# Side-chain replacements in a minibinder against ribosome-recycling factor

Target, ribosome-recycling factor from the Parcubacteria group (possibly a single domain): MLTIENFLPEFKKIQEHLKEELSHLRTGRANSAILDSVLVESYGTKMNLKGVASIAVPDPKTITIEPWDKTMLKEIEKAILVSNIGLNPVNDGKMVRLVMPPMTEEFRKELLKVVNQKLEASRISLRQLRDKIRDEISEQEKSKLLSEDQRFALQEKLEKTMKEQNDFLKQLADEKEKEVMTI

Starting minibinder, 69 residues: MSFSEMSKEDRDAIAQFYMLFQQVLGFPELKDVLQSHRQRVIKRNPALKDNLKAARDAAIKQAEEEKAQ

Co-folded model of the target and the binder:
């Protein structure tokens, strides 16, 4: 029996492909790994920063470094300034904070353009699937495997399914665009 | 060039290059934008060439570590 539900796996594949394509977006999130090479002088020896401080990422653009011993704050600030990671330490007397700069507007525009291109490619795949299903409905009516009433019902359900699938793809892209606006 | 000798603009430009490079690793379509950014930074301050190379190497290292997890 021909049903629109028989094609749900193919619709799902289109959704998963767009998700995978968009998953390559790197948020520019702060990651403590950027500090792995930072050495801080403690009692005449160089120590890994993680050995002298608690490192946290309280939000996507901020790394906080809270030393076990607050007298280390100046040495931590100095060590970060001489590193090649391009981050400006802010010392508030309790911890050092690193804040990532915003992405350039030129780059943000181009990244949004790529997101929209991938959405449109997925919509093309979706239309190709709709056309495949519509052709199958027509062939089965011509072969008298479907009545005219059954054909009409399937076409109506296909249209509803297409609207739902387009809305889902758009939502995936909109969520990524929102992420791009915050990086 | 040492970060203590840099302006805030130069420091921001290096951090922005790092962020852009990470995106190009996921979206190679953005290579031209990355190269334009690099050229602007070098034109403004040629002494930053080694800093940009270090940022590139850090971005690659971070991407490889994320992939390994």
């Amino acid at each position: 029996m021909l049903t629109i539900e028989n094609f749900l796996p193919e619709f799902k594949k289109i959704q998963e492909h767009l998700k995978e394509e968009l998953s390559h977006l790197r948020t520019g999130r702060a990651n403590s790994a950027i500090l792995d090479s930072v050495l801080v002088e403690s009692y005449g020896t160089k120590m890994n920063l993680k050995g002298v401080a608690s490192i946290a990422v309280p939000d996507p653009k901020t790394i906080t470094i809270e030393p076990w011993d607050k007298t280390m704050l100046k040495e931590i600030e100095k060590a970060i300034l001489v590193s090649n990671i391009g981050l400006n330490p802010v010392n508030d007397g309790k911890m050092v904070r690193l804040v990532m700069p915003p992405m350039t507007e030129e780059f943000r525009k181009e990244l949004l353009k790529v997101v929209n291109q991938k959405l449109e490619a997925s919509r093309i795949s979706l239309r190709q699937l709709r056309d495949k299903i519509r052709d199958e409905i027509s062939e089965q009516e011509k072969s008298k495997l479907l009545s005219e009433d059954q054909r009409f019902a399937l076409q109506e359900k296909l249209e509803k399914t297409m609207k739902e699938q387009n809305d889902f793809l758009k939502q995936l892209a909109d969520e990524k665009e929102k992420e791009v606006m915050t990086i | 060039m040492s970060f203590s000798e840099m302006s805030k603009e130069d420091r921001d430009a290096i951090a922005q290059f790092y962020m852009l490079f990470q995106q190009v690793l996921g979206f190679p379509e953005l290579k031209d934008v990355l190269q334009s950014h690099r050229q602007r930074v070098i034109k403004r301050n040629p002494a930053l060439k080694d800093n940009l190379k270090a940022a590139r190497d850090a971005a690659i290292k971070q991407a490889e570590e994320e992939k390994a997890q």

The site combined target helices and loops. Binder helix 1 lay against target R26, I34, G86, M100 to P102, and F107. Binder F27, in the following loop, and L30, in helix 2, covered a largely hydrophobic patch that included target L25, F107, L111 and V114. Binder F3 rested near target L81, while binder E29, R40 and E66 formed salt bridges with target K118, E106 and R26, respectively.

All structures and effects on binding were computed, not measured, and reflect a prediction model's assessment of the interface. Each trial made replacements in the best binder so far, called the template, and was compared with it.

## Trial 1

Replacing F with D at position 3 and R with Y at position 40 gave a far poorer predicted binder. The variant could not be placed reliably on the target. Binder F3 had covered target L81, N84 and G86, where a small, charged aspartate probably fitted badly, and tyrosine could not reproduce the salt bridge to target E106. The two effects were not separated.

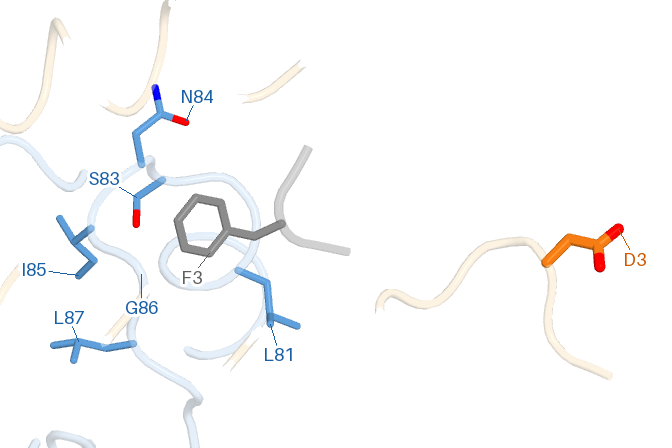
F to D at position 3, overlaid on the template's pose near target L81, N84 and G86, with the old side chain gray, the new one orange and target residues blue. Each close-up shows one of several predicted models, with close polar atoms joined by dashes; a bond that most other predictions lack is treated as absent in the text.

## Trial 2

Together, F to N at position 27 and Q to A at position 62 were expected to hurt. Binder N27 stayed against target H24 and L25 and hydrogen-bonded to the H24 backbone, but no longer reached L111, V114 or K118. Since binder Q62 in helix 3 had only grazed target N31, losing the aromatic ring seemed the likelier cause.

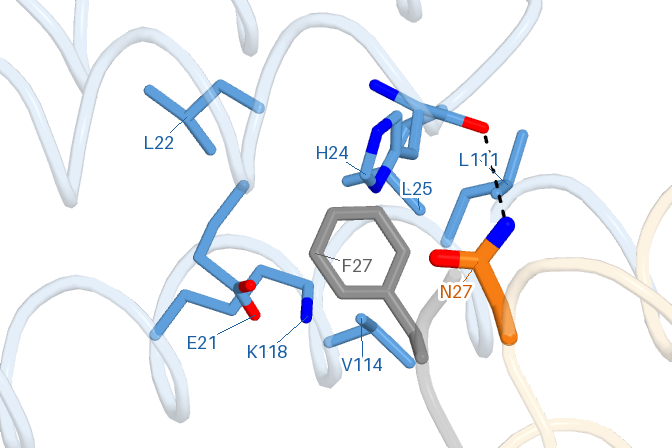
F to N at position 27, with target H24, L25, L111, V114 and K118.

## Trial 3

R to P at position 40 made a poorer predicted binder, with no dependable pose. Proline removed the charge that had paired with target E106. Lacking a backbone NH, it may also have distorted helix 2.

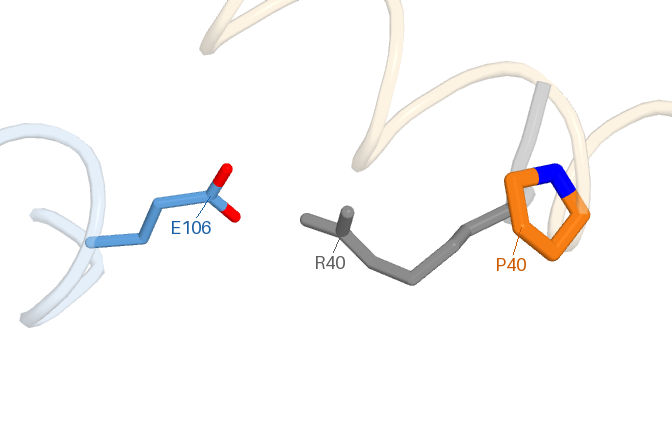
R to P at position 40, overlaid on the template's pose beside target E106.

## Trial 4

F to Y at position 3, L to R at position 20 and Q to G at position 23 were expected to hurt greatly. The binding geometry became uncertain. Binder L20 and Q23 had both touched target F107, and Q23 had hydrogen-bonded to the target R26 backbone. A charge beside F107 and a flexible glycine within helix 1 were both plausible liabilities, although no replacement was isolated.

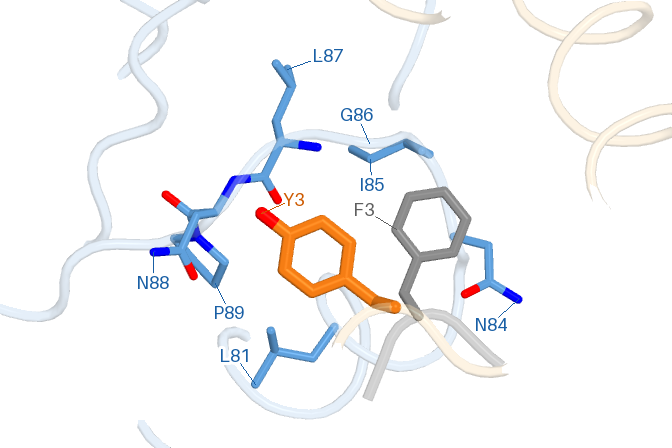
F to Y at position 3, with target L81, N84, G86 and N88.

## Trial 5

Combining R to E at position 11, D to A at position 12 and Q to R at position 23 produced a much poorer predicted binder. No reliable complex emerged. In helix 1, binder R11 had skimmed target G86 and N88, and binder D12 had rested on target P101. Arginine may have been too long for the space that binder Q23 occupied between target R26 and F107.

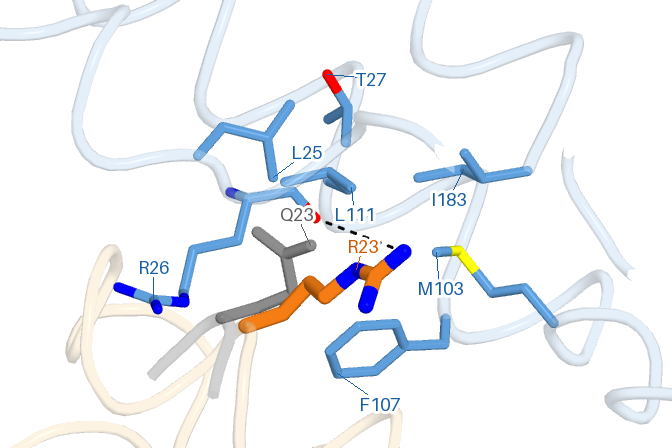
Q to R at position 23, with target L25, R26, M103 and F107.

## Trial 6

R to E at position 11 with R to I at position 40 left predicted binding about the same, and the template was retained. Binder E11 met target G86 and hydrogen-bonded to N88, while binder I40 gave up the salt bridge to target E106. Unless these effects cancelled, the bridge was dispensable, pointing to proline itself in trial 3. Binder E11 also looked an unlikely sole cause of the decline in trial 5.

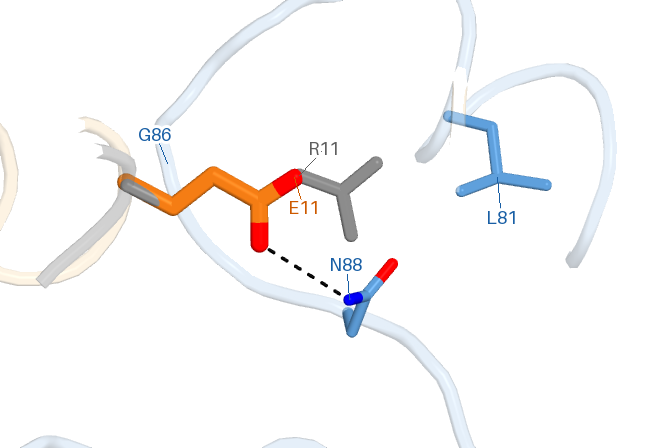
R to E at position 11, with target L81, G86 and N88.

## Trial 7

Y to W at position 18, F to L at position 27 and A to L at position 63 were expected to hurt. Binder W18 added target M100 to its contact with I34, and binder L63 made no lasting contact. Binder L27 lost target L111, V114 and K118, and binder L30 also lost L111 and V114. The resemblance to trial 2 suggested that position 27 needed reach as well as hydrophobicity.

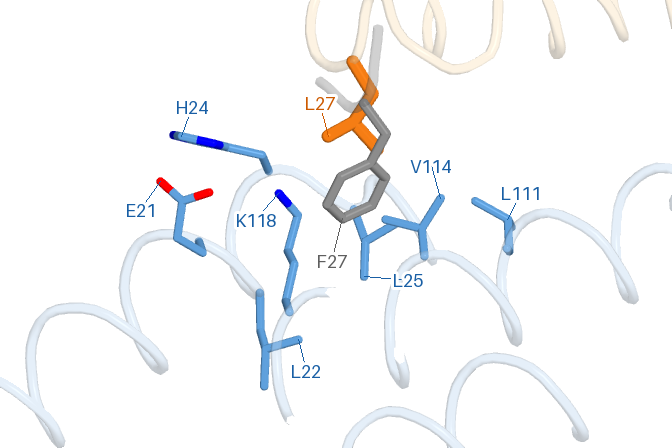
F to L at position 27, with target H24, L25, L111, V114 and K118.

## Trial 8

With R to V at position 11, L to N at position 25 and L to A at position 30, the design was a far poorer predicted binder. Its placement was unresolved. Binder L30 had nestled among target F107, E110, L111 and V114, a space alanine probably could not fill. Binder L25 had no persistent target contact, so any cost there may have involved the binder's own fold.

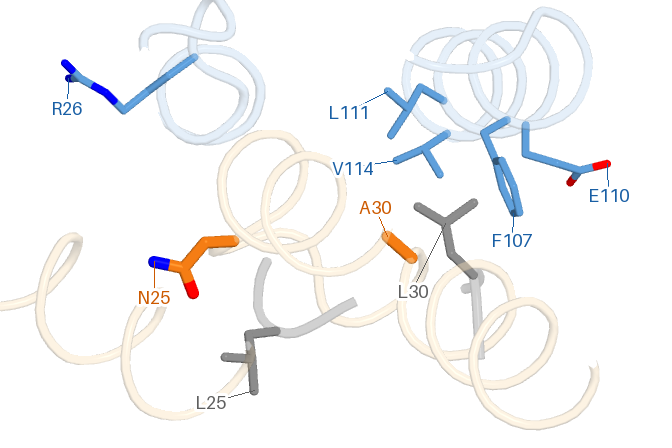
L to A at position 30 and L to N at position 25, with target R26, F107, E110, L111 and V114.

## Trial 9

R to L at position 11, D to V at position 12 and A to S at position 63 yielded a poorer predicted binder. Binder V12 only brushed target P101, against which the aspartate had packed, and positions 11 and 63 remained marginal. These small shifts did not clearly explain the result.

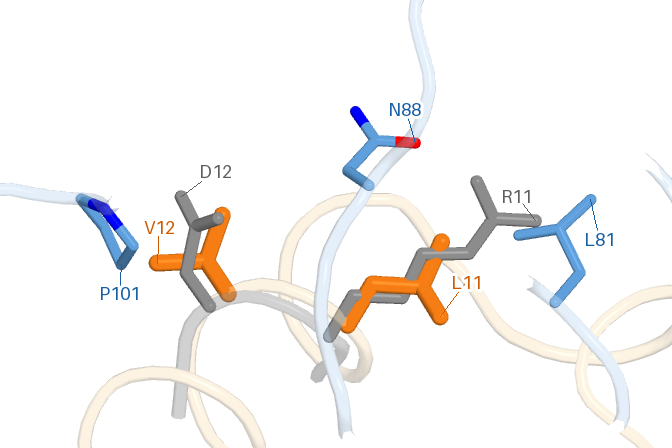
R to L at position 11 and D to V at position 12, with target L81, N88 and P101.

## Trial 10

V to M at position 33 was expected to make little difference and was not kept. In helix 2, methionine touched target E106, F107 and E110 just as valine had, so the longer side chain found no new partner.

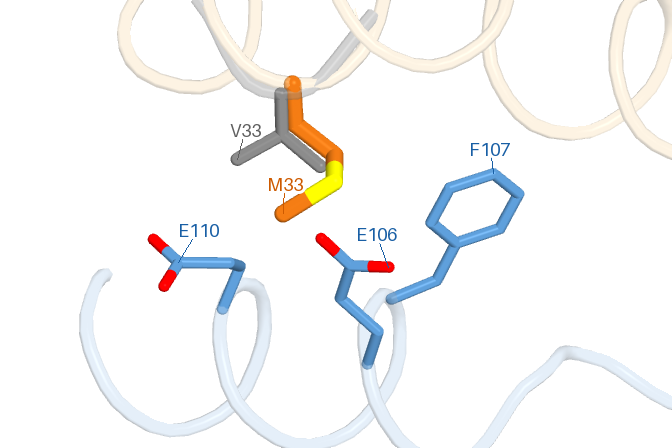
V to M at position 33, with target E106, F107 and E110.

## Trial 11

After E to K at position 65, predicted binding was essentially unchanged, and the template stayed. This helix 3 replacement turned a like-charge approach to target D36 into a salt bridge, but brought the lysine near target K50. The new attraction and repulsion may have offset each other.

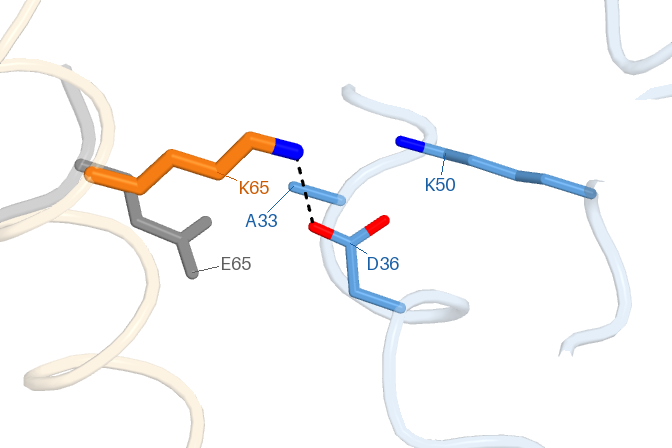
E to K at position 65, with target A33, D36 and K50.

## Trial 12

L to Q at position 20 gave a far better predicted binder, which became the template. Leucine had touched only target F107. Glutamine kept that contact, reached target M103, and hydrogen-bonded to both the backbone and side chain of target T104. Binder V24 and L34 also closed onto F107. The amide apparently suited this border between a hydrophobic patch and a loop offering polar partners.

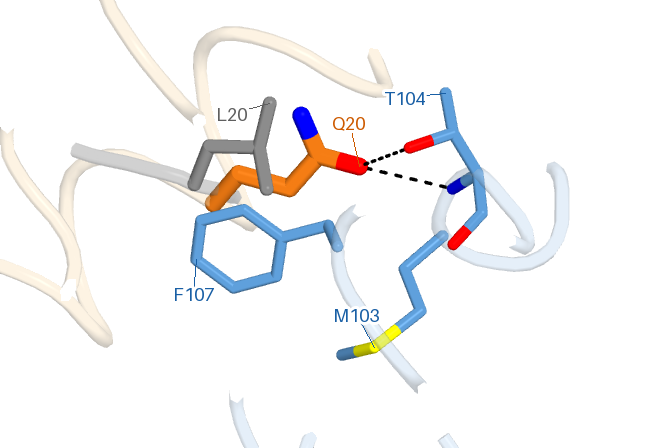
L to Q at position 20, with target M103, T104 and F107.

## Trial 13

Q to N at position 23 was predicted to be roughly neutral and was not adopted. The shorter amide preserved the hydrogen bond to the target R26 backbone and the packing against R26 and F107. Binder Y18 gained target I85, while binder V24 and L34 left target F107 and binder F27 left target L111.

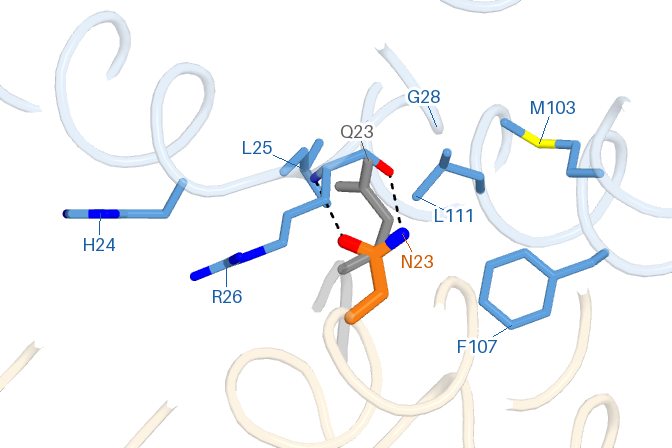
Q to N at position 23, with target R26, F107 and L111.

## Trial 14

Q to D at position 16, M to L at position 19 and L to F at position 34 were jointly expected to hurt. Binder D16 lost the hydrogen bond to the target P102 backbone, binder L19 only grazed that loop, and binder F34 no longer engaged target F107. Binder Q20 also lost target M103 and its bond to the T104 backbone. Helix 1 seemed to have loosened, though no single replacement could be blamed.

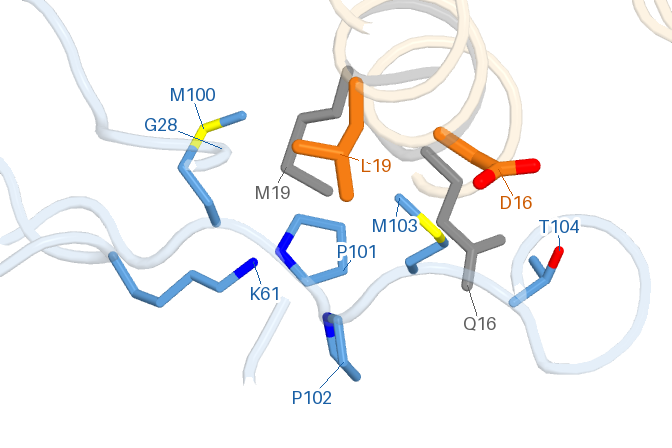
M to L at position 19 and Q to D at position 16, with target M100 through T104.

## Trial 15

The variant with I to L at position 14, L to F at position 30 and E to G at position 66 was a poorer predicted binder. Binder L14 and F30 added target I85 and L25, respectively, but binder G66 lost the salt bridge to target R26. Binder Q23 and F27 slipped from target F107 and L111, respectively. Crowding by the new ring or the missing bridge could have been responsible.

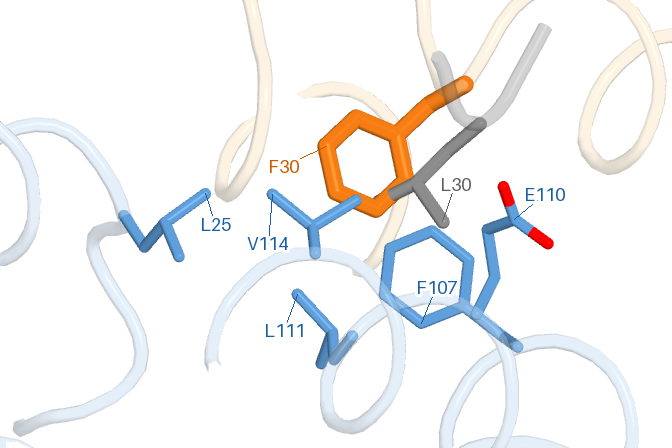
L to F at position 30, with target L25, F107, E110, L111 and V114.

## Trial 16

Q to N at position 23 with G to E at position 26 was expected to help, and both entered the template. Binder N23 kept the bond to the target R26 backbone. At the end of helix 1, binder E26 lay against target H24, which glycine had scarcely reached. Because N23 alone had been neutral, the gain probably came from E26, through packing or helix stabilization, perhaps in concert with N23.

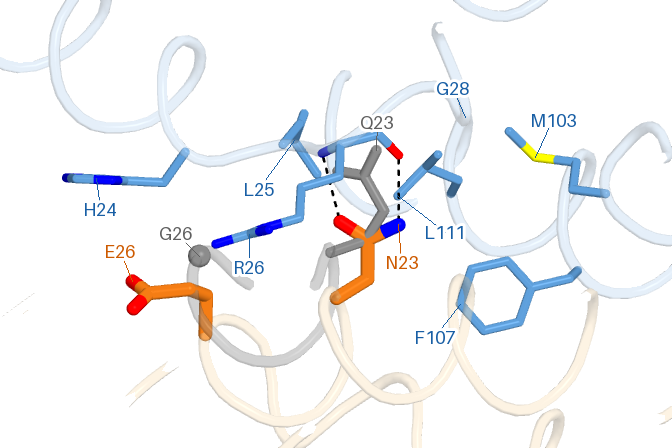
Q to N at position 23 and G to E at position 26, with target H24, R26 and F107.

## Trial 17

R to Y at position 11, Q to L at position 22 and Q to R at position 62 made a better predicted binder, and all were carried forward. The template's R11 had engaged only target N88, whereas tyrosine spread across L81, G86, L87 and N88. Binder L22 remained against target R26. The broader aromatic contact may have outweighed both binder R62 approaching the like-charged R26 and binder Q20 losing target M103 and the T104 backbone bond.

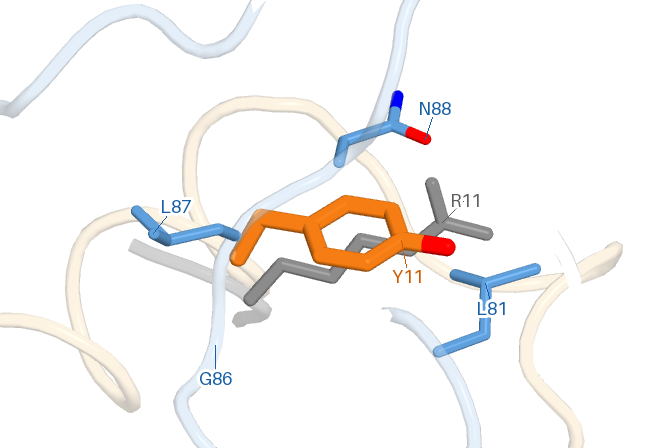
R to Y at position 11, with target L81, G86, L87 and N88.

## Trial 18

Y to R at position 11, Y to F at position 18 and S to K at position 36 were expected to hurt and were not kept. Binder R11 retained only target N88, while binder F18 preserved contact with target I34 and I85. The decline came despite new salt bridges from binder K36 to target E106 and binder R62 to target D36, supporting the inference that tyrosine mattered at position 11.

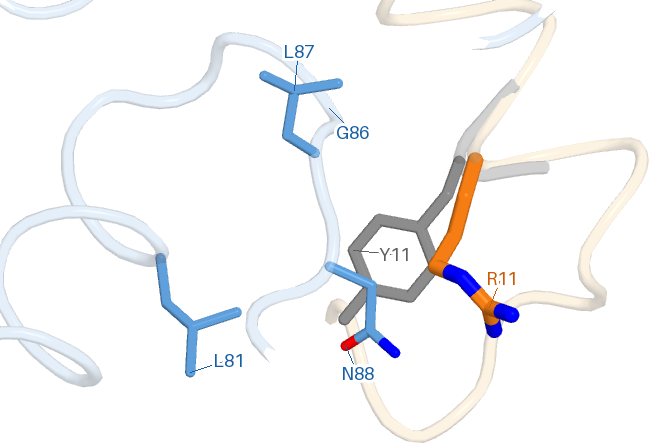
Y to R at position 11, with target L81, G86, L87 and N88.

## Final design and target preferences

The best design came from trial 17 and was a far better predicted binder than the start. Its new residues were Y11, Q20, L22, N23, E26 and R62.

Final sequence: MSFSEMSKEDYDAIAQFYMQFLNVLEFPELKDVLQSHRQRVIKRNPALKDNLKAARDAAIKRAEEEKAQ

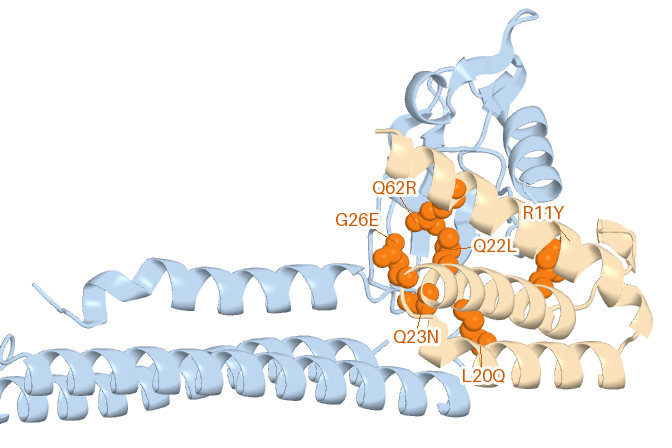
The final complex, with the target pale blue, the binder pale orange and side chains that differ from the start as orange spheres.

The predictions favored hydrophobic cover of target L25, F107, L111 and V114, supplied by phenylalanine at binder position 27 and leucine at 30. Around target L81, they favored aromatic rings at binder positions 3 and 11. These preferences, like that for glutamate at 26 against target H24, were inferred from combined replacements.

Beside target F107, the predictions favored neutral amides able to pack and hydrogen-bond. Glutamine at binder position 20 gave the clearest isolated gain, although its bonds to target T104 did not persist in the final model. Either glutamine or asparagine at 23 reached the target R26 backbone, and binder Q16 bonded to the target P102 backbone.

Poorer predicted binders carried changes worth avoiding: smaller side chains at 27, alanine or phenylalanine at 30, glycine or arginine at 23, aspartate at 3 or 16, and proline at 40. Only the proline was tested alone. Added peripheral salt bridges brought no evident benefit, so the predictions favored close packing and well-placed amides over extra charge pairs.